# Side chain by side chain: a minibinder for a macro domain

Our target was a macro domain-containing protein from Actinomycetota.

Target sequence: MLYVVQGSVVEQHADAIVNAANHTLLGGGGVDGAIHRAAGPALLKECRTLGGCRTGEAKATGAYGIRQARHVIHTVGPVYSARRADECRRELESCYRSSCELALELGDASIAFPAISCGVYGYPLEEGLTVALEVLASYAPRFQRVVLALFKSGEYAVARDVAAGLYPVWEGPEGLVVQA

Starting minibinder: SREERRRRERRRIARQIELVEEELEDNKEFYEEGYVAPEVYREATRFLRSRLRELERAYRALQ

Here is the predicted structure of the unmutated complex.
């Protein structure tokens, strides 16, 4: 099942929690900082051993203090530029795809995502959520639970509208259900 | 209309400005707590300040 929820990705019940990271994997603001704070300092220590991550790729670590998760999956989305829109779209698709494939390799039955690149990296929200929903819908049959978490109510409202334009949707106890 | 498209773009840019300002505050707080490497904090701060200047110029250009 694919779900769209309003809330922090850090708080979702999923085996894999996806971090919108920068290429260094060594911390940041927003979702990245919230994940590091919740996991505790051991996360940054493990991240130092990974040697960074290229745009469109993903790497896994333990979840440490995030007790409901088995792994944090760090992925690096594009810094958006309209001049590079097609390349940014492919890079963003690769973030969602690579994270799902890595979670499956790790034996994770569920995965939760933020809206990658849609914050300070400037990916247009509606377009970025369309990419997220289309890729995640294609992976939903291979997981017990796939979550797209939007922290801000305005972001959630856009995600709901985009999802309803692509697929049948309804409210359920676990959030907006997206029938892919 | 052109005026409606301009108003939408100004609102979009204003939201981006707010996001960048929030991220600058977040970066500082997480860095002070030990969750961001010093060199990453400095690089991210430079990036965010540059982006903020670009957004502010774009916002003014639509007035």
């Amino acid at each position: 099942m694919l779900y769209v929820v309003q809330g922090s990705v850090v708080e979702q019940h999923a085996d894999a929690i996806v971090n919108a990271a920068n290429h260094t994997l060594l911390g940041g603001g927003g979702v990245d900082g919230a994940i590091h704070r919740a996991a505790g300092p051991a996360l940054l220590k493990e991240c130092r051993t990974l040697g960074g991550c290229r745009t469109g790729e993903a790497k896994a670590t333990g979840a440490y203090g995030i007790r409901q998760a088995r792994h944090v999956i760090h992925t690096v989305g594009p810094v958006y530029s309209a001049r590079r829109a097609d390349e940014c779209r492919r890079e963003l698709e690769s973030c969602y795809r690579s994270s799902c494939e890595l979670a499956l390799e790790l034996g994770d039955a569920s995965i939760a995502f933020p809206a990658i690149s849609c914050g300070v990296y400037g990916y247009p929200l509606e377009e970025g959520l369309t990419v997220a929903l289309e890729v995640l819908a294609s992976y939903a049959p291979r997981f017990q639970r796939v979550v797209l978490a939007l922290f801000k109510s305005g972001e959630y409202a856009v995600a709901r509208d985009v999802a309803a334009g692509l697929y049948p949707v309804w409210e359920g106890p676990e959030g907006l259900v997206v029938q892919a | 209309s052109r005026e409606e498209r301009r108003r939408r773009e100004r609102r979009r840019i204003a939201r981006q400005i707010e996001l960048v300002e929030e991220e600058l505050e977040d970066n500082k707080e997480f860095y002070e707590e030990g969750y961001v490497a010093p060199e990453v904090y400095r690089e991210a701060t430079r990036f965010l300040r540059s982006r903020l200047r670009e957004l502010e110029r774009a916002y003014r250009a639509l007035q």

Everything I say about structures and binding comes from computed predictions, not from measurements.

## 1. G34L

When introduced into the starting binder, G34L impaired predicted binding. This glycine sat in the loop between the binder's helices and only grazed the target's L44. Leucine did the same, so the contacts don't explain the loss. Perhaps the loop had trouble accommodating so bulky a side chain. The starting sequence remained our working design.

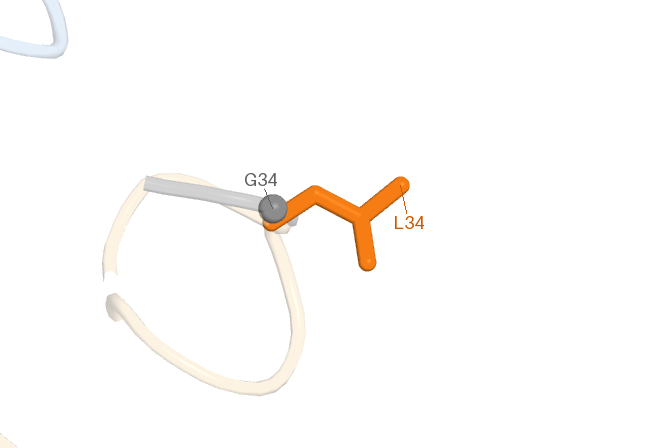
G34L, with the old side chain in gray and the new in orange; target residues are blue in close-ups, though none lies near enough to appear here. In every panel, a dashed line is a polar contact in that particular model; the text follows the consensus of the predictions, so the two can differ.

## 2. E33T

The E33T variant, set against the working design, was predicted to be a weaker binder. At the end of the binder's first helix, E33 had formed a salt bridge with the target's R37. Threonine, short and uncharged, found no lasting contact. The missing charge pair was the likely cost, and the glutamate stayed.

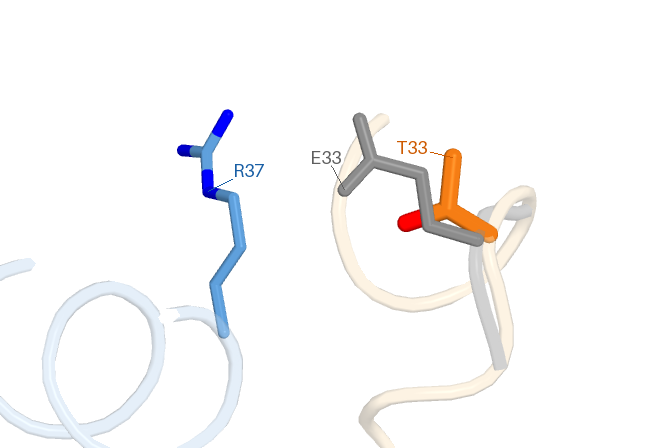
E33T, shown with the target's R37.

## 3. R12Y

Owing to R12Y, the modelled complex strengthened. The arginine, in the first helix, had no steady partner on the target. Tyrosine hydrogen-bonded to the backbone of the target's G122 and lay against both G122 and P124. Glycine and proline can offer a ring a good surface to rest on, so I would read this as a useful extension of the interface. R12Y entered the working design.

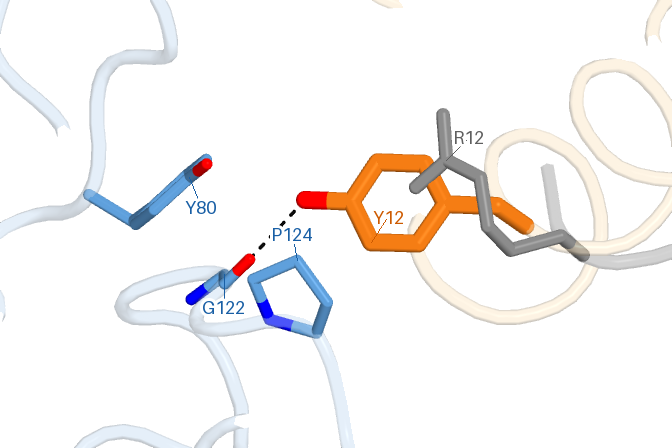
R12Y beside the target's Y80, G122 and P124.

## 4. R51F

In the R51F variant, predicted binding was weaker than in the working design. From the binder's second helix, R51 had hydrogen-bonded to the backbone of the target's V120. Phenylalanine, with no side-chain donor, merely brushed that valine. The binder's L48 also lost contact with it, and the binder's E23 lost its hydrogen bond to the target's G30. The arginine may have helped seat the binder, and it was retained.

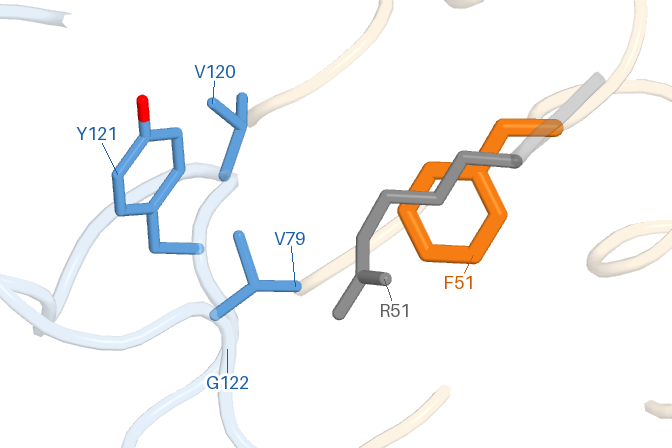
R51F with the target's V79, V120, Y121 and G122.

## 5. G34A

Back in the binder's loop, introducing G34A had no appreciable effect on predicted binding. Alanine, like glycine, just skimmed the target's L44. Put that beside the leucine result, and the position seemed to accept a methyl group more readily than a large branched side chain. With nothing gained, glycine stayed.

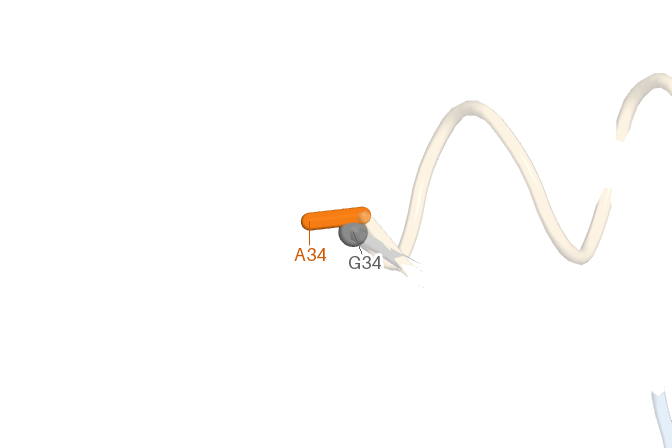
G34A, with no target residue near enough to be drawn.

## 6. L19R

Compared with the working design, the L19R variant was a far weaker binder in the predictions. L19, in the first helix, had rested on the target's G119. Arginine kept that contact, adding a hydrogen bond to the backbone of the target's C118 and a salt bridge to its E155.

But look at the price. The new positive charge sat near the target's K152, and the binder's R15 lost its own salt bridge to E155. The binder's Y12 and Q16 also lost their hydrogen bonds to the target backbone at G122 and G119. Repulsion and disturbed neighbours probably outweighed the additions, and leucine was kept.

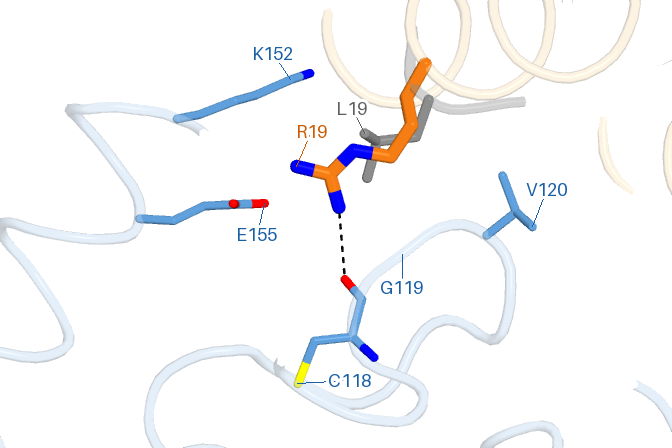
L19R among the target's C118, G119, V120, K152 and E155.

## 7. E23I

With E23I, the predicted complex weakened greatly. This first-helix glutamate had hydrogen-bonded to the backbone of the target's G29 and G30 while lying against its G29 and V120. Glycine-rich loops often expose backbone NH groups that suit a carboxylate, and isoleucine cannot accept their hydrogen bonds. That remains an inference, because the variant could not be placed reliably on the target, leaving us no new contacts to inspect. E23 stayed.

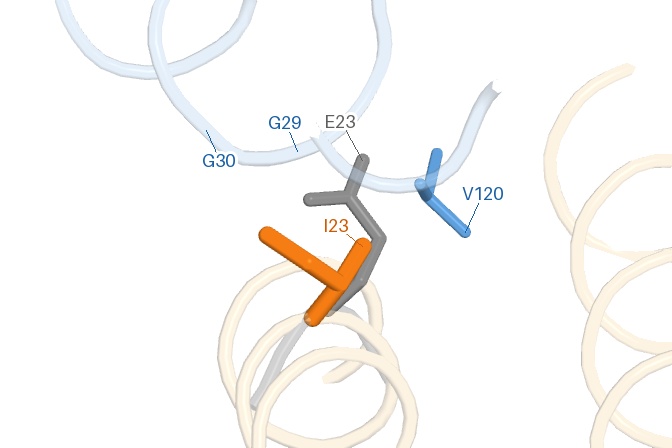
E23I with the target's G29, G30 and V120.

## 8. L48I

In the L48I variant, the computed hold on the target was weaker than in the working design. Both isomers reached from the second helix to touch the target's V120. Elsewhere, the binder's E39 gained a salt bridge to the target's R48, while the binder's Q16 lost its hydrogen bond to the target's G119. Branching nearer the backbone may have shifted the fit, though the local contacts don't settle it. Leucine remained.

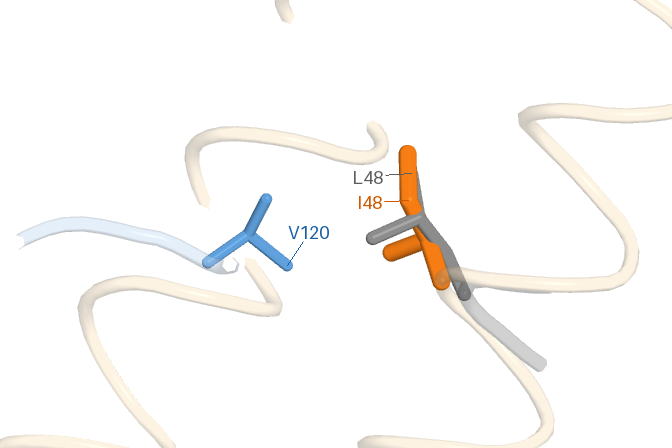
L48I next to the target's V120.

## 9. V40D

Placed in this binder, V40D impaired predicted binding. Valine, early in the second helix, had nestled against the target's T24 and L26. Aspartate preserved those contacts and hydrogen-bonded to T24, but the binder's E23 lost its bond to the backbone of the target's G29. Stripping water from a charged group is costly, and the new bond may not have repaid it. The change was dropped.

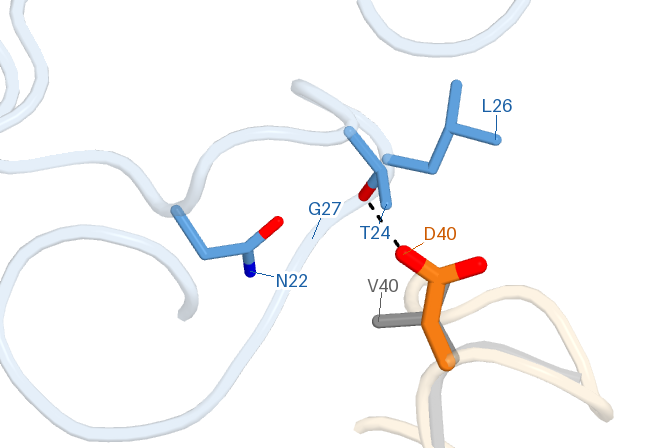
V40D with the target's N22, T24, L26 and G27.

## 10. V36G

The V36G variant was predicted to bind more weakly than the working design. The valine in the binder's loop had covered the target's G27 and G28, whereas glycine made no stable contact. The effects spread: the binder's E23 lost its hydrogen bonds to the target's G29 and G30, and the binder's F30 exchanged contact with the target's G29 for its H36. Valine apparently helped position this whole region, and it stayed.

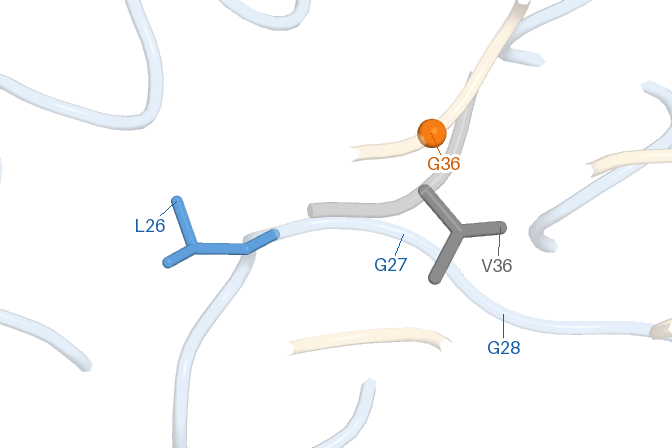
V36G alongside the target's L26, G27 and G28.

## 11. V40S

As a result of V40S, the modelled complex grew stronger. Where valine had simply leaned on the target's T24 and L26, serine kept the L26 contact and hydrogen-bonded to the target's N22, T24 and G27 backbone. Nearby, the binder's E39 and E43 settled against the target's L26 and H23, respectively.

Recall that aspartate had fared poorly here. The site seemed to prefer a small, neutral group able both to donate and to accept hydrogen bonds. V40S joined R12Y in the working design.

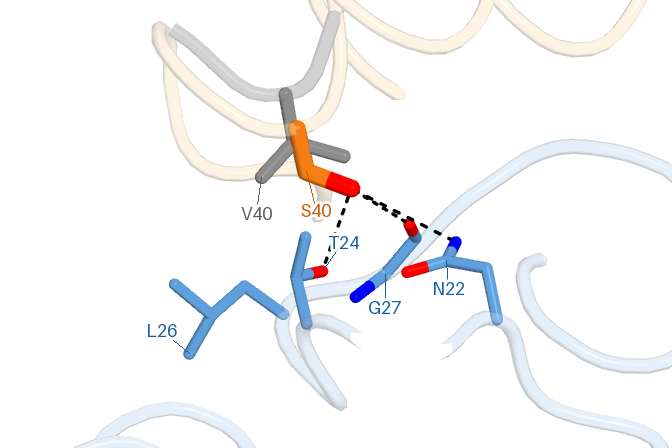
V40S with the target's N22, T24, L26 and G27.

## 12. Y35F

In the Y35F variant, predicted binding was about as strong as in the working design. Either ring, projecting from the binder's loop, lay against the target's H36, R37 and G40. That suggested the hydroxyl contributed little, and the working design kept its tyrosine.

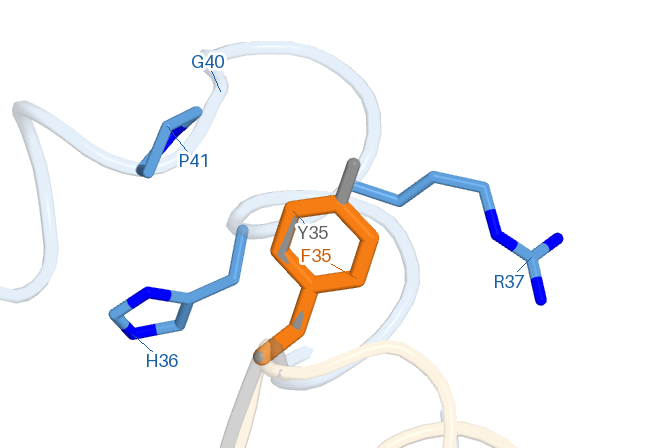
Y35F beside the target's H36, R37, G40 and P41.

## 13. A44D

When introduced into the second helix, A44D left predicted binding essentially unchanged. Alanine had made no consistent contact. Aspartate hydrogen-bonded to the target's N22, but the binder's E43 stopped resting against the target's H23. Gain and loss may have cancelled, and the change was not carried forward.

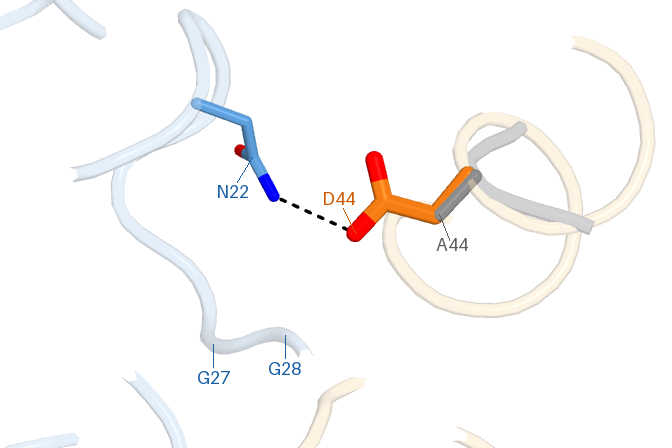
A44D with the target's N22, G27 and G28.

## 14. A37L

The A37L variant, set against the working design, was predicted to be an equivalent binder. In the binder's loop, A37 had touched the target's L26 and shared a backbone-to-backbone hydrogen bond with it. Leucine preserved both and reached the target's L44 and R48, while the binder's E39 lost contact with L26. Perhaps the backbone bond, available to either residue, mattered more than the extra surface. Alanine stayed.

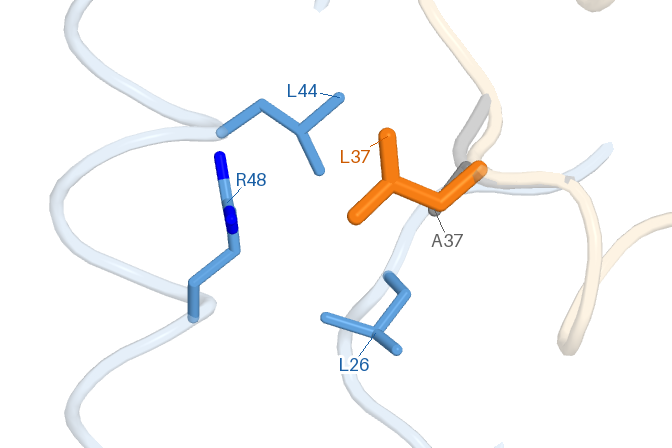
A37L near the target's L26, L44 and R48.

## 15. N27V

With N27V, the modelled complex held together much as before. The asparagine in the first helix had only glanced off the target's G28 and G29. Valine made fuller contact with them, although the binder's E43 no longer lay against the target's H23. The closer fit brought no evident net benefit, so asparagine remained.

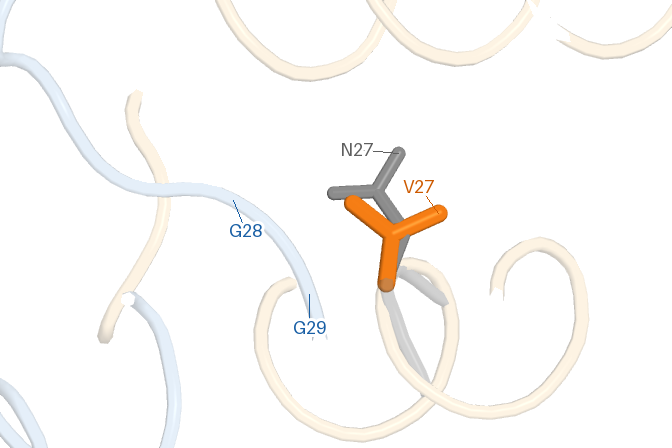
N27V facing the target's G28 and G29.

## 16. V36I

In the V36I variant, expected binding roughly matched that of the working design. Isoleucine covered the target's G27 and G28 as valine had, and the binder's D26 and N27 gained hydrogen bonds to the target backbone at G30 and G29. Why those brought no advantage is unclear. Given the glycine result, either branched side chain seemed to supply the bulk this loop position needed. Valine was retained.

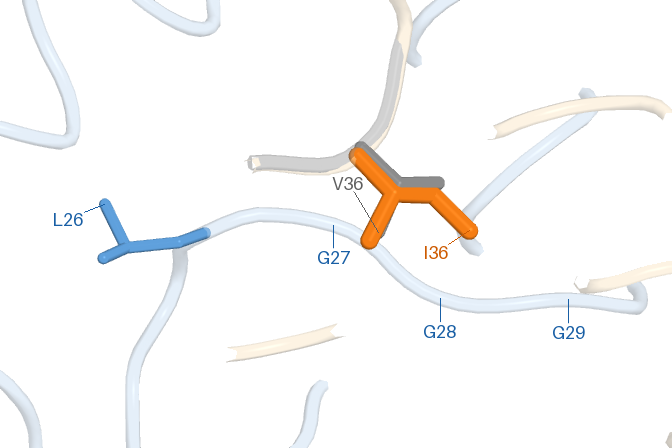
V36I along the target's L26, G27, G28 and G29.

## 17. D26N

Introducing D26N made no real difference to predicted binding. The aspartate in the first helix had sat against the target's G29. Asparagine did too, and added a hydrogen bond to the backbone of the target's G30. The negative charge appeared dispensable here, but the working design stayed as it was.

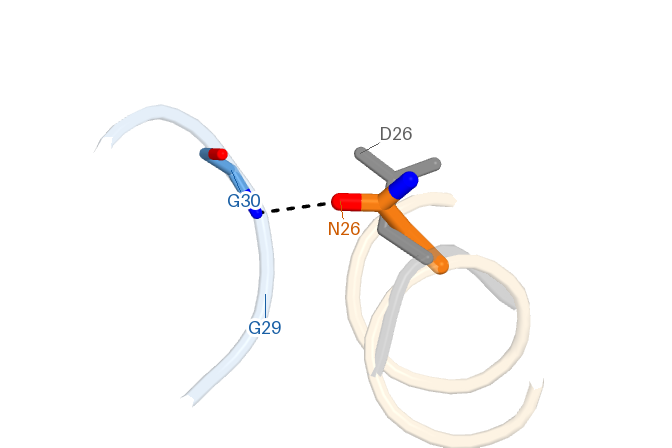
D26N next to the target's G29 and G30.

## 18. E43T

The E43T variant was computed to bind about as well as the working design. From the second helix, E43 had both touched and hydrogen-bonded to the target's H23, while threonine held no steady contact. I would infer that this interaction was worth little, perhaps because water could replace it. The change was not adopted.

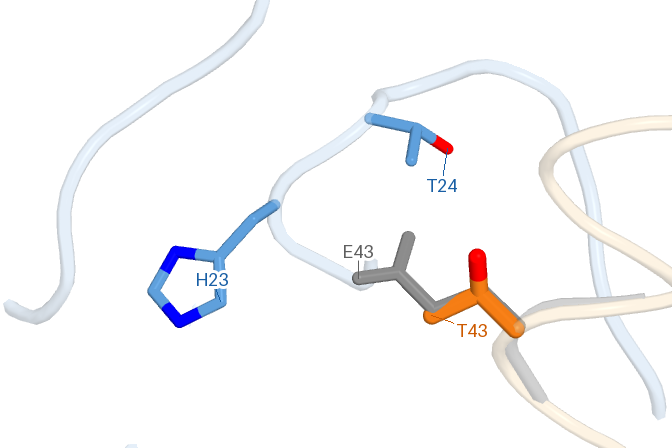
E43T with the target's H23 and T24.

## What this target wants from a binder

The best design was R12Y+V40S. It was predicted to bind far better than the start, and its interface was modelled with confidence.

Final sequence: SREERRRRERRYIARQIELVEEELEDNKEFYEEGYVAPESYREATRFLRSRLRELERAYRALQ

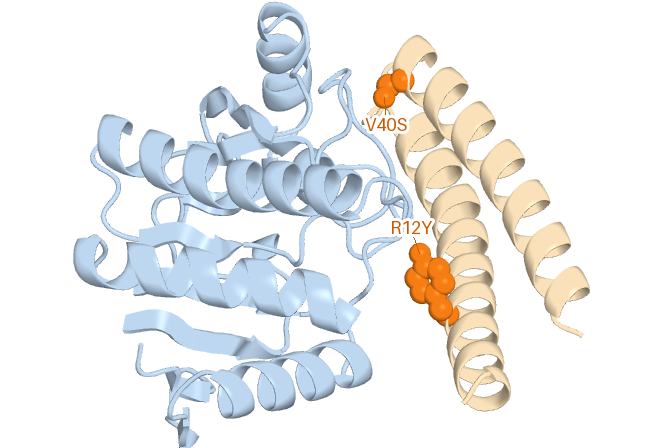
The whole final complex, with the target in pale blue, the binder in pale orange and the side chains changed by R12Y+V40S as orange spheres.

So what should you take away? The predictions favored a binder that fitted closely against the target's glycine-rich loops and hydrogen-bonded to their exposed backbone. Both gains followed that pattern: tyrosine at binder position 12 reached the target's G122, and a small, neutral hydroxyl at position 40 engaged its N22, T24 and G27.

Around the target's G119 and V120, the predictions favored leucines at binder positions 19 and 48 and a hydrogen-bonding arginine at 51. Along the target's L26 to G30, they favored valine or isoleucine at binder position 36 and glutamate at 23, with the backbone bond from 37 preserved. That glutamate still touched the target's G29 and V120 in the final model, but its earlier hydrogen bonds were not evident, so they may not be its whole contribution. At the target's R37, glutamate was preferred at binder position 33, and either tyrosine or phenylalanine served at 35.

The changes to avoid, on these predictions, were above all arginine at binder position 19, near the target's K152, and isoleucine at 23. Aspartate at 40, leucine at 34, glycine at 36, threonine at 33, isoleucine at 48 and phenylalanine at 51 were also disfavored, while positions 26, 27, 37, 43 and 44 each tolerated the one alternative tried. Several variants gained contacts with no gain in predicted binding, so when you add an interaction, check what the rest of the interface gave up for it.